# Nanobody mutations at the interface with protein ElaA

Target, protein ElaA from Gammaproteobacteria: MDKGNRVRWENVAFAELTLERLYELLRLRVDVFVVEQACAYPELDGKDTLPETRHLLGLDAEGQIIAYARVLAPGVSYPQASIGRVIVAESARGGGVAKLLMQQAIAIAKQAWPGRGIQIGAQEHLRQFYQDLGFRSVSEVYLEDGIPHLDMLLKD

Starting nanobody, numbered sequentially along the chain: EVQLVESGGGLVQPGGSLRLSCAASGRSISDYTMGWFRQAPGQEREFVALIYRDDGSTDYSDSAKGRFTISRDNAKNTVYLQMNSLKPEDTGVYFCAANSYEDLNRWYWGQGTQVTVSS

Structure prediction before any mutation:
């Protein structure tokens, strides 16, 4: 039984976000990627507002964001589509939500841009997790924020 | 939420040894890939060693390989870093960190412990 079936998934464009929801998701991203990871960088990078960008939200029963991914069109970050800014809230941990989030994000990219492939920058220790989803390594290992990474590609 | 507290840092002479400990609470370390990272003044934080959740295999940065050993004791909920043949370049704040695929890119960090290698 899929324990993640209690998550309500929403796939929205920037223009479909309410101001409150936009603030909530950006606050979550900044809290996770800048504050918790102690990594200063321009987290708001101008890609959130592009018309083809998809904001994938996982919501709990109370409507709180407990999972998030940003799906970018081909040519924005890579020649392929890409998935980034992936978050699973600690409260959602252990229910298979990380896998479901990535499956939803992959489905969004394949539907929107069929045949264009999907590229991600993956933390190396998660390589097997992404390989099980169909990604394969396409770069050497490099450091980002002091953590080993590699680029991975899913062809469709 | 897993919480991590490092200890065992200090002042040591070049060529010396030091053992760092990372005590975890709130969750079992058996659920995580555990790591040690370090940060020298004016530098970005960098990985030193990882011990993988699933099979207990280890990975080391080039600078740590052959000198440092990461290990864990699940019964004590503690991760260790044995540092041998210390060099002045090893000086920095050492952080314990935890991640699993359930967390994706989100690491949980300790407060750090200072290691100073100096004559």
């Amino acid at each position: 039984m899929d324990k993640g079936n209690r998550v309500r998934w929403e796939n929205v464009a920037f223009a479909e976000l309410t101001l409150e929801r936009l603030y909530e998701l950006l606050r979550l991203r900044v809290d996770v990627f800048v504050v918790e990871q102690a990594c200063a960088y321009p987290e708001l990078d101008g890609k959130d507002t592009l018309p083809e960008t998809r904001h994938l939200l996982g919501l709990d029963a109370e409507g709180q964001i407990i999972a998030y991914a940003r799906v970018l069109a081909p040519g924005v970050s890579y020649p392929q589509a890409s998935i980034g800014r992936v978050i699973v809230a600690e409260s959602a941990r252990g229910g298979g939500v990380a896998k479901l989030l990535m499956q939803q994000a992959i489905a969004i990219a394949k539907q929107a841009w069929p045949g264009r492939g999907i590229q991600i920058g993956a933390q190396e220790h998660l390589r097997q997790f992404y390989q099980d989803l169909g990604f394969r390594s396409v770069s050497e290992v490099y450091l980002e924020d002091g953590i080993p990474h590699l680029d991975m590609l899913l062809k469709d | 939420e897993v919480q991590l507290v490092e200890s065992g840092g200090g002042l040591v002479q070049p060529g010396g040894s030091l053992r760092l400990s990372c005590a975890a609470s709130g969750r079992s370390i058996s659920d995580y890939t555990m790591g040690w990272f370090r940060q020298a003044p004016g530098q970005e934080r960098e990985f030193v060693a990882l011990i993988y959740r699933d099979d207990g295999s280890t990975d080391y940065s080039d600078s740590a390989k052959g000198r440092f050993t990461i290990s864990r004791d699940n019964a004590k909920n503690t991760v260790y870093l044995q540092m041998n043949s210390l060099k002045p370049e090893d000086t920095g704040v050492y952080f314990c960190a935890a991640n699993s695929y359930e967390d994706l890119n989100r690491w949980y960090w300790g407060q750090g412990t200072q290691v100073t290698v100096s004559s």

All structures and binding effects described here are computed predictions, and none has been measured.

Round 1. The D103E variant is built from the starting design and is predicted to be the stronger binder. In CDR3, D103 lies against target R93 and forms a salt bridge with it. Glutamate keeps both interactions and also reaches target E90. Its extra methylene may let it fit this loop better, enough to offset bringing like charges together. D103E is kept, and this variant becomes the working design.

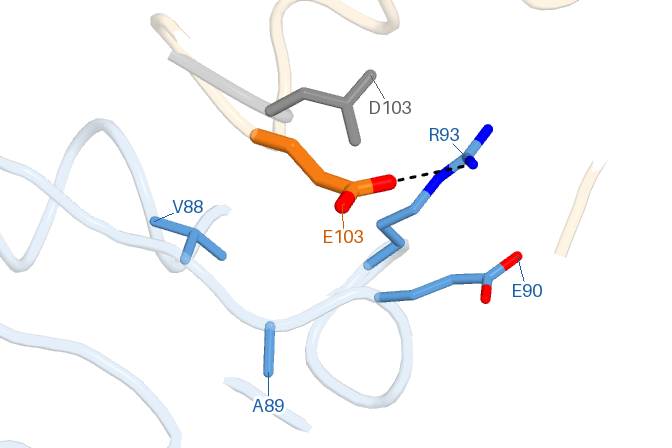
D103E beside target E90 and R93, with the old side chain in gray, the new one in orange and target residues in blue. In every panel, a dashed line is a polar contact in that particular model; some don't hold up in repeat predictions, and the text doesn't count them.

Round 2. N105D improves predicted affinity for the target. Asparagine and aspartate at this CDR3 position both rest against target Q123 and make a backbone hydrogen bond to it. The mutation adds a negative charge with almost no change in shape, and the unchanged contacts do not explain the gain. N105D is carried forward.

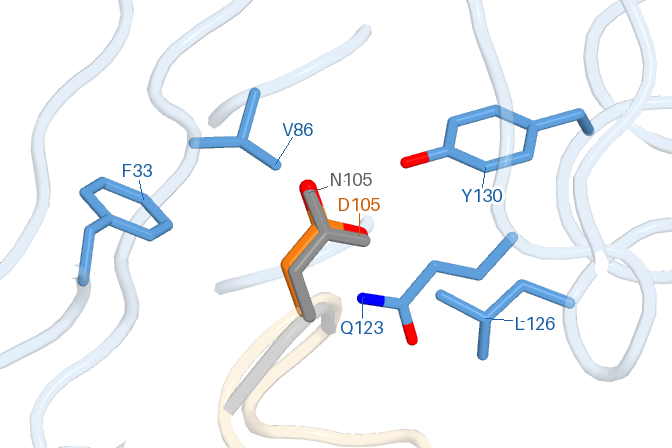
N105D with target F33, V86, Q123, L126 and Y130.

Round 3. For the binder carrying W107Y, modelled association is strongly disfavored relative to the working design. W107 in CDR3 lies against target H125 and I147, hydrogen-bonds to Q123 and makes a backbone hydrogen bond to Q37. Tyrosine keeps most of this and adds a bond to target H125, but the Q37 bond disappears and binder F47 loses contact with target L143. The larger indole probably seats this part of the interface better. W107 stays.

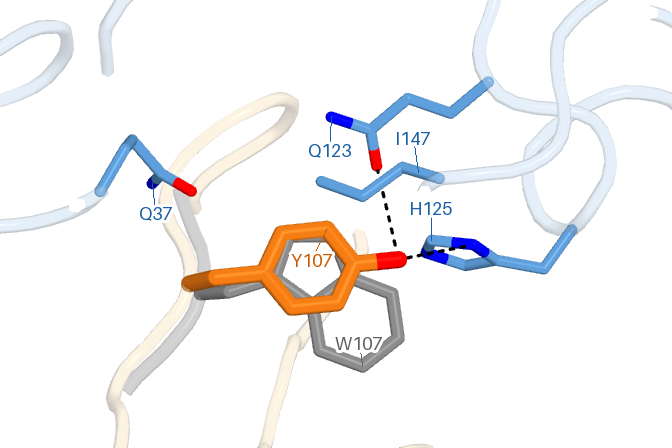
W107Y among target Q37, Q123, H125 and I147.

Round 4. T33L and E103A together leave the predicted hold on the target looser than that of the working design. In CDR1, leucine settles against target H125, which threonine only grazes. In CDR3, alanine gives up the salt bridge to target R93 and the packing against E90 and R93, and merely brushes V88. Removing the glutamate is the likelier cause, though the pair does not separate the two effects. Neither mutation is kept.

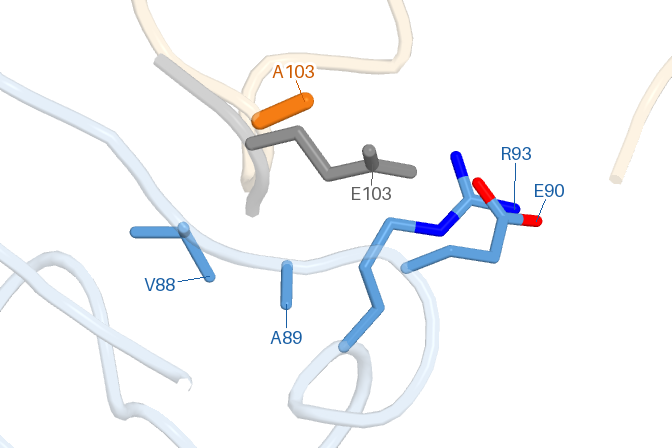
E103A beside target V88, A89, E90 and R93.

Round 5. The variant with R53Q and N99S is predicted to bind about as well as the working design. Position 53 in CDR2 has no lasting contact with the target in either form. In CDR3, serine preserves the hydrogen bond from position 99 to target H125 but loses the packing. Elsewhere, binder Y52 gains a hydrogen bond to target E124, while binder W107 and W109 lose theirs to target Q37. These changes may roughly cancel, and the pair is not adopted.

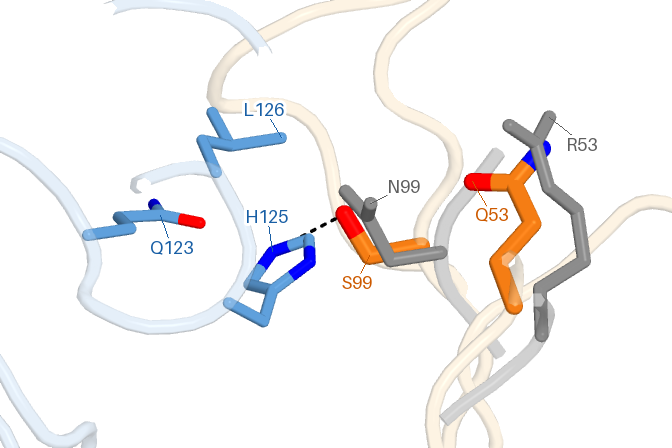
N99S and R53Q, with target Q123, H125 and L126.

Round 6. The variant with N99A and D105H, both in CDR3, is built from the working design and is computed to be neither clearly stronger nor weaker. Alanine cannot keep the hydrogen bond to target H125 and scarcely reaches it. Histidine retains the contacts of D105 with target Q123, adds packing against V86, A122 and L126, and hydrogen-bonds to Y130. A gain at one position could be masking a loss at the other, but neither is tested alone. The binder keeps N99 and D105.

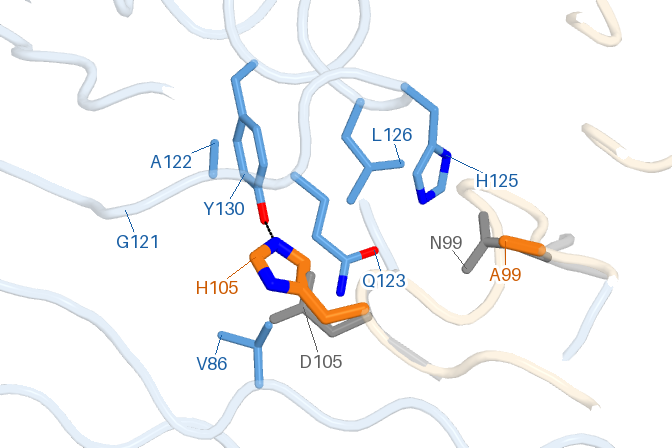
D105H and N99A, with target V86, A122, Q123, H125, L126 and Y130.

Round 7. D54V with D59R, both in CDR2, improves predicted affinity. Position 54 makes no persistent target contact before or after. D59 puts a negative charge near target E124, whereas arginine forms a salt bridge with that residue and lies against target P148, although it also approaches the positive R127. Binder Y52 gains a hydrogen bond to target E124, and binder L50 meets target P148. Turning repulsion into attraction is a plausible explanation, but a contribution from D54V cannot be excluded. Both mutations enter the working design.

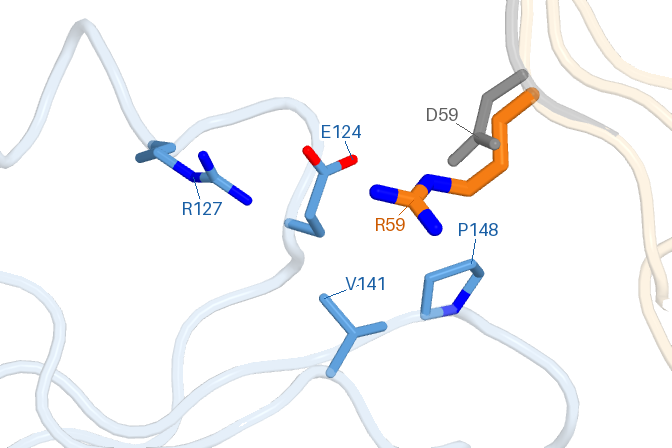
D59R with target E124, R127, V141 and P148.

Round 8. With E103G, predicted association is strongly disfavored relative to the working design. Glycine removes the CDR3 side chain that lies against target E90 and R93 and pairs with the charge of R93, leaving no stable contact at this position. It may also make the loop more flexible. The result fits the loss seen with the alanine-containing pair in round 4. E103 is retained.

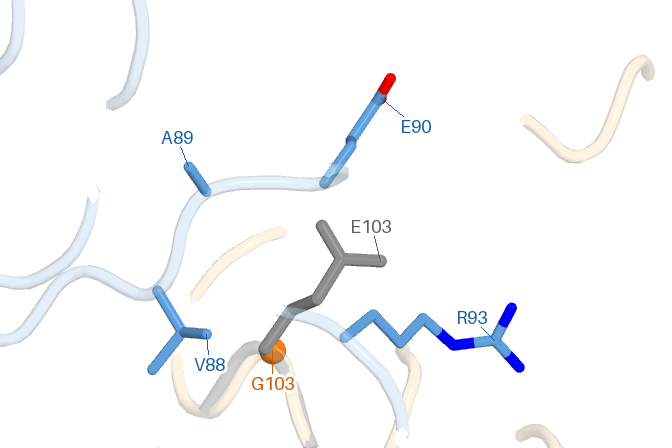
E103G beside target V88, A89, E90 and R93.

Round 9. E102Q leaves the modelled hold on the target looser. E102 in CDR3 forms a salt bridge with target R93 and a hydrogen bond to the backbone of G94. Glutamine still touches R93 and hydrogen-bonds to it, but loses both the salt bridge and the G94 bond. Because the two side chains are nearly the same size, the charged carboxylate appears to be what matters. The mutation is dropped.

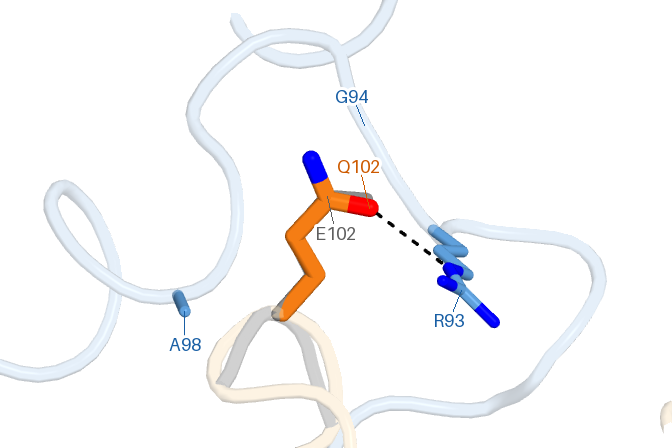
E102Q with target R93, G94 and A98.

Round 10. The S100N variant is essentially no different from the working design in predicted binding. Serine at this CDR3 position hydrogen-bonds to target R93, while asparagine simply rests against it. The salt bridge from binder E102 to target R93 is also lost, so the contacts do not readily explain the even outcome. S100 stays.

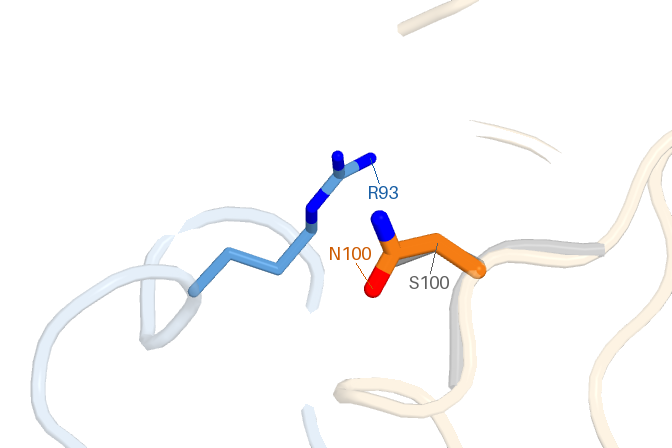
S100N next to target R93.

Round 11. The R27W variant, built from the working design, is predicted to be the weaker binder. R27 in CDR1 forms a salt bridge with target E90, despite lying near the positive R93. Tryptophan finds no lasting contact. Binder E1 also loses its backbone hydrogen bond to target E90, and binder S100 and E102 lose their hydrogen bond and salt bridge, respectively, to target R93. The arginine may help organize this polar network, and it is retained.

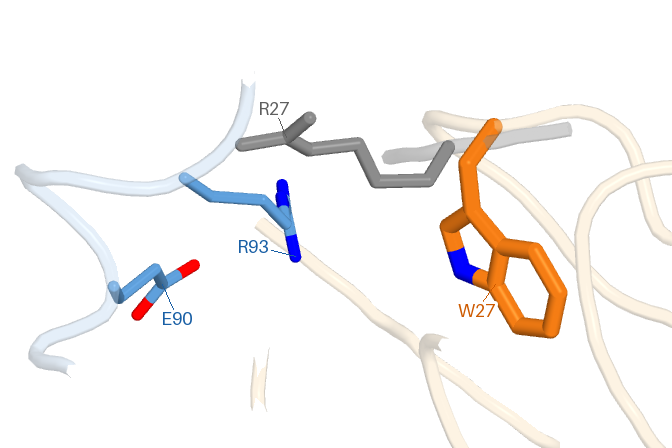
R27W with target E90 and R93.

Round 12. N99I greatly weakens predicted affinity. Isoleucine still touches target H125 but cannot make the hydrogen bond that asparagine does. Binder W107 also loses its contact with H125 and its backbone hydrogen bond to target Q37. Since the pair containing alanine is tolerated in round 6, the branched bulk of isoleucine is a likelier problem than the missing H125 bond alone. The working design is unchanged.

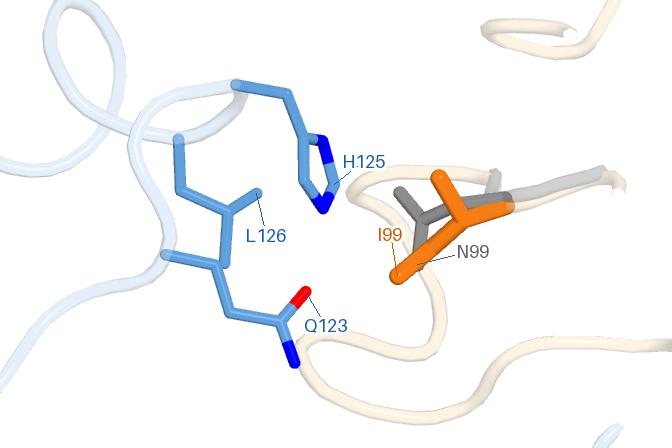
N99I beside target Q123, H125 and L126.

Round 13. For the binder carrying Y108L, computed association is disfavored relative to the working design. Y108 in CDR3 makes only glancing contact with target E90, and leucine makes none that persists. The salt bridge between binder R27 and target E90 disappears as well, which suggests that the aromatic ring acts indirectly by supporting nearby binder residues. Y108 is kept.

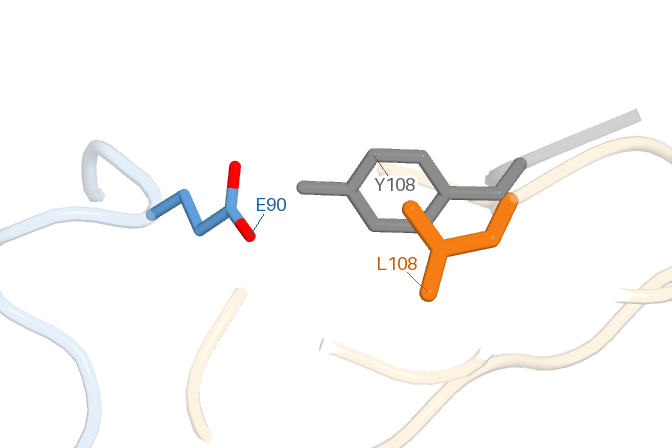
Y108L near target E90.

Round 14. L104Y leaves the predicted hold on the target far looser. L104 in CDR3 sits in a hydrophobic patch formed by target V86, V88, A98 and F129. Tyrosine touches these, extends to target L101, M102 and Y130, and hydrogen-bonds to the backbone of A98. However, binder D105 loses its backbone hydrogen bond to target Q123. The larger, more polar side chain may crowd the site and shift the loop despite its added contacts. L104 stays.

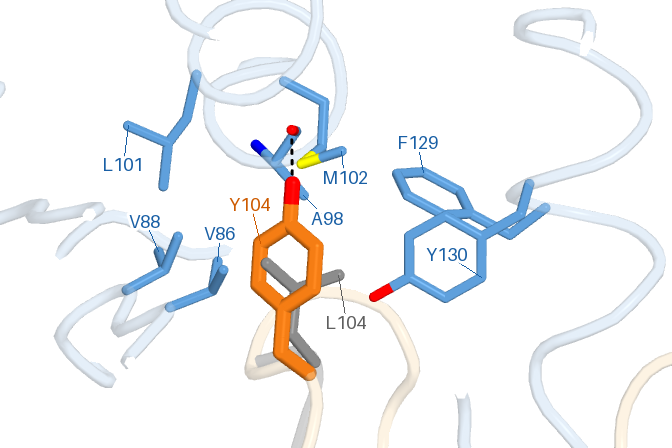
L104Y among target V86, V88, A98, L101, M102, F129 and Y130.

Round 15. The N99Y variant is predicted to be a much weaker binder than the working design. Asparagine lies against target H125 and hydrogen-bonds to it, but the tyrosine variant cannot be placed reliably, so its contacts are unknown. A lack of room would fit the poor result with isoleucine and the tolerated pairs containing serine or alanine. N99 is retained.

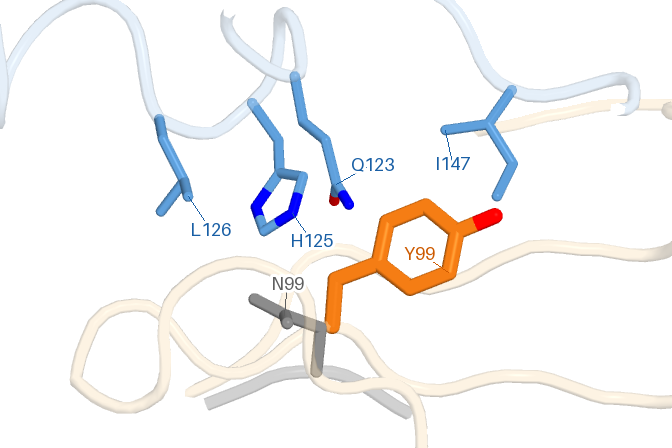
N99Y with target Q123, H125, L126 and I147.

Round 16. The R106P variant is built from the working design and is predicted to be by far the weaker binder. R106 in CDR3 lies against target V32 and forms a salt bridge with E36. Proline touches target V32, E36 and Q37 but has no charge to offer. Binder E1 and R27 also lose their bonds to target E90, so the constrained backbone may be reshaping the loop and its surroundings. The mutation is not kept.

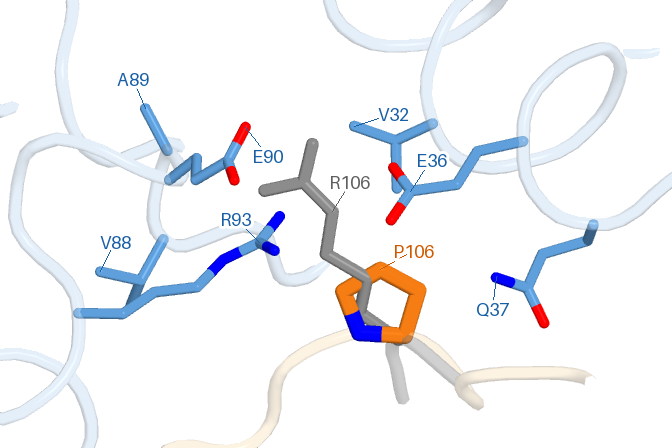
R106P with target V32, E36, Q37, E90 and R93.

The best design overall carries D54V, D59R, D103E and N105D. It is predicted to bind far better than the starting nanobody, and its interface is modelled with confidence.

Final sequence: EVQLVESGGGLVQPGGSLRLSCAASGRSISDYTMGWFRQAPGQEREFVALIYRVDGSTRYSDSAKGRFTISRDNAKNTVYLQMNSLKPEDTGVYFCAANSYEELDRWYWGQGTQVTVSS

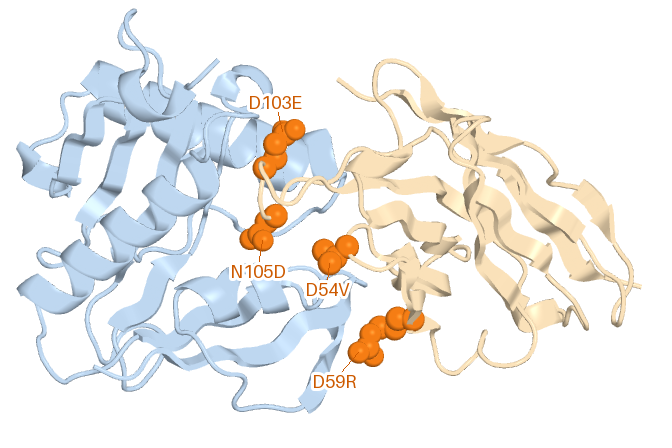
The final complex, with the target in pale blue, the binder in pale orange and the side chains that differ from the start as orange spheres.

Against ElaA, the predictions favor a binder that complements the target's charges, chiefly through CDR3. Glutamates at binder positions 102 and 103 pair with target R93, and arginines at 27 and 106 pair with target E90 and E36, respectively. Arginine at binder position 59 suits target E124, although its benefit is seen only together with D54V. Aspartate is favored over asparagine at binder position 105, for reasons the contacts do not show.

The predictions also favor closely matched side-chain sizes in the binder: leucine at 104 for the hydrophobic patch, tryptophan at 107 against target H125 and I147, and a small residue such as asparagine at 99. Tyrosine is preferred to leucine at binder position 108, while 100 accepts serine or asparagine. The changes to avoid are removing the charged partners of the target's residues, adding bulk at 99 or 104, shrinking the ring at 107, and placing glycine at 103 or proline at 106, even where the new residue touches more of the target.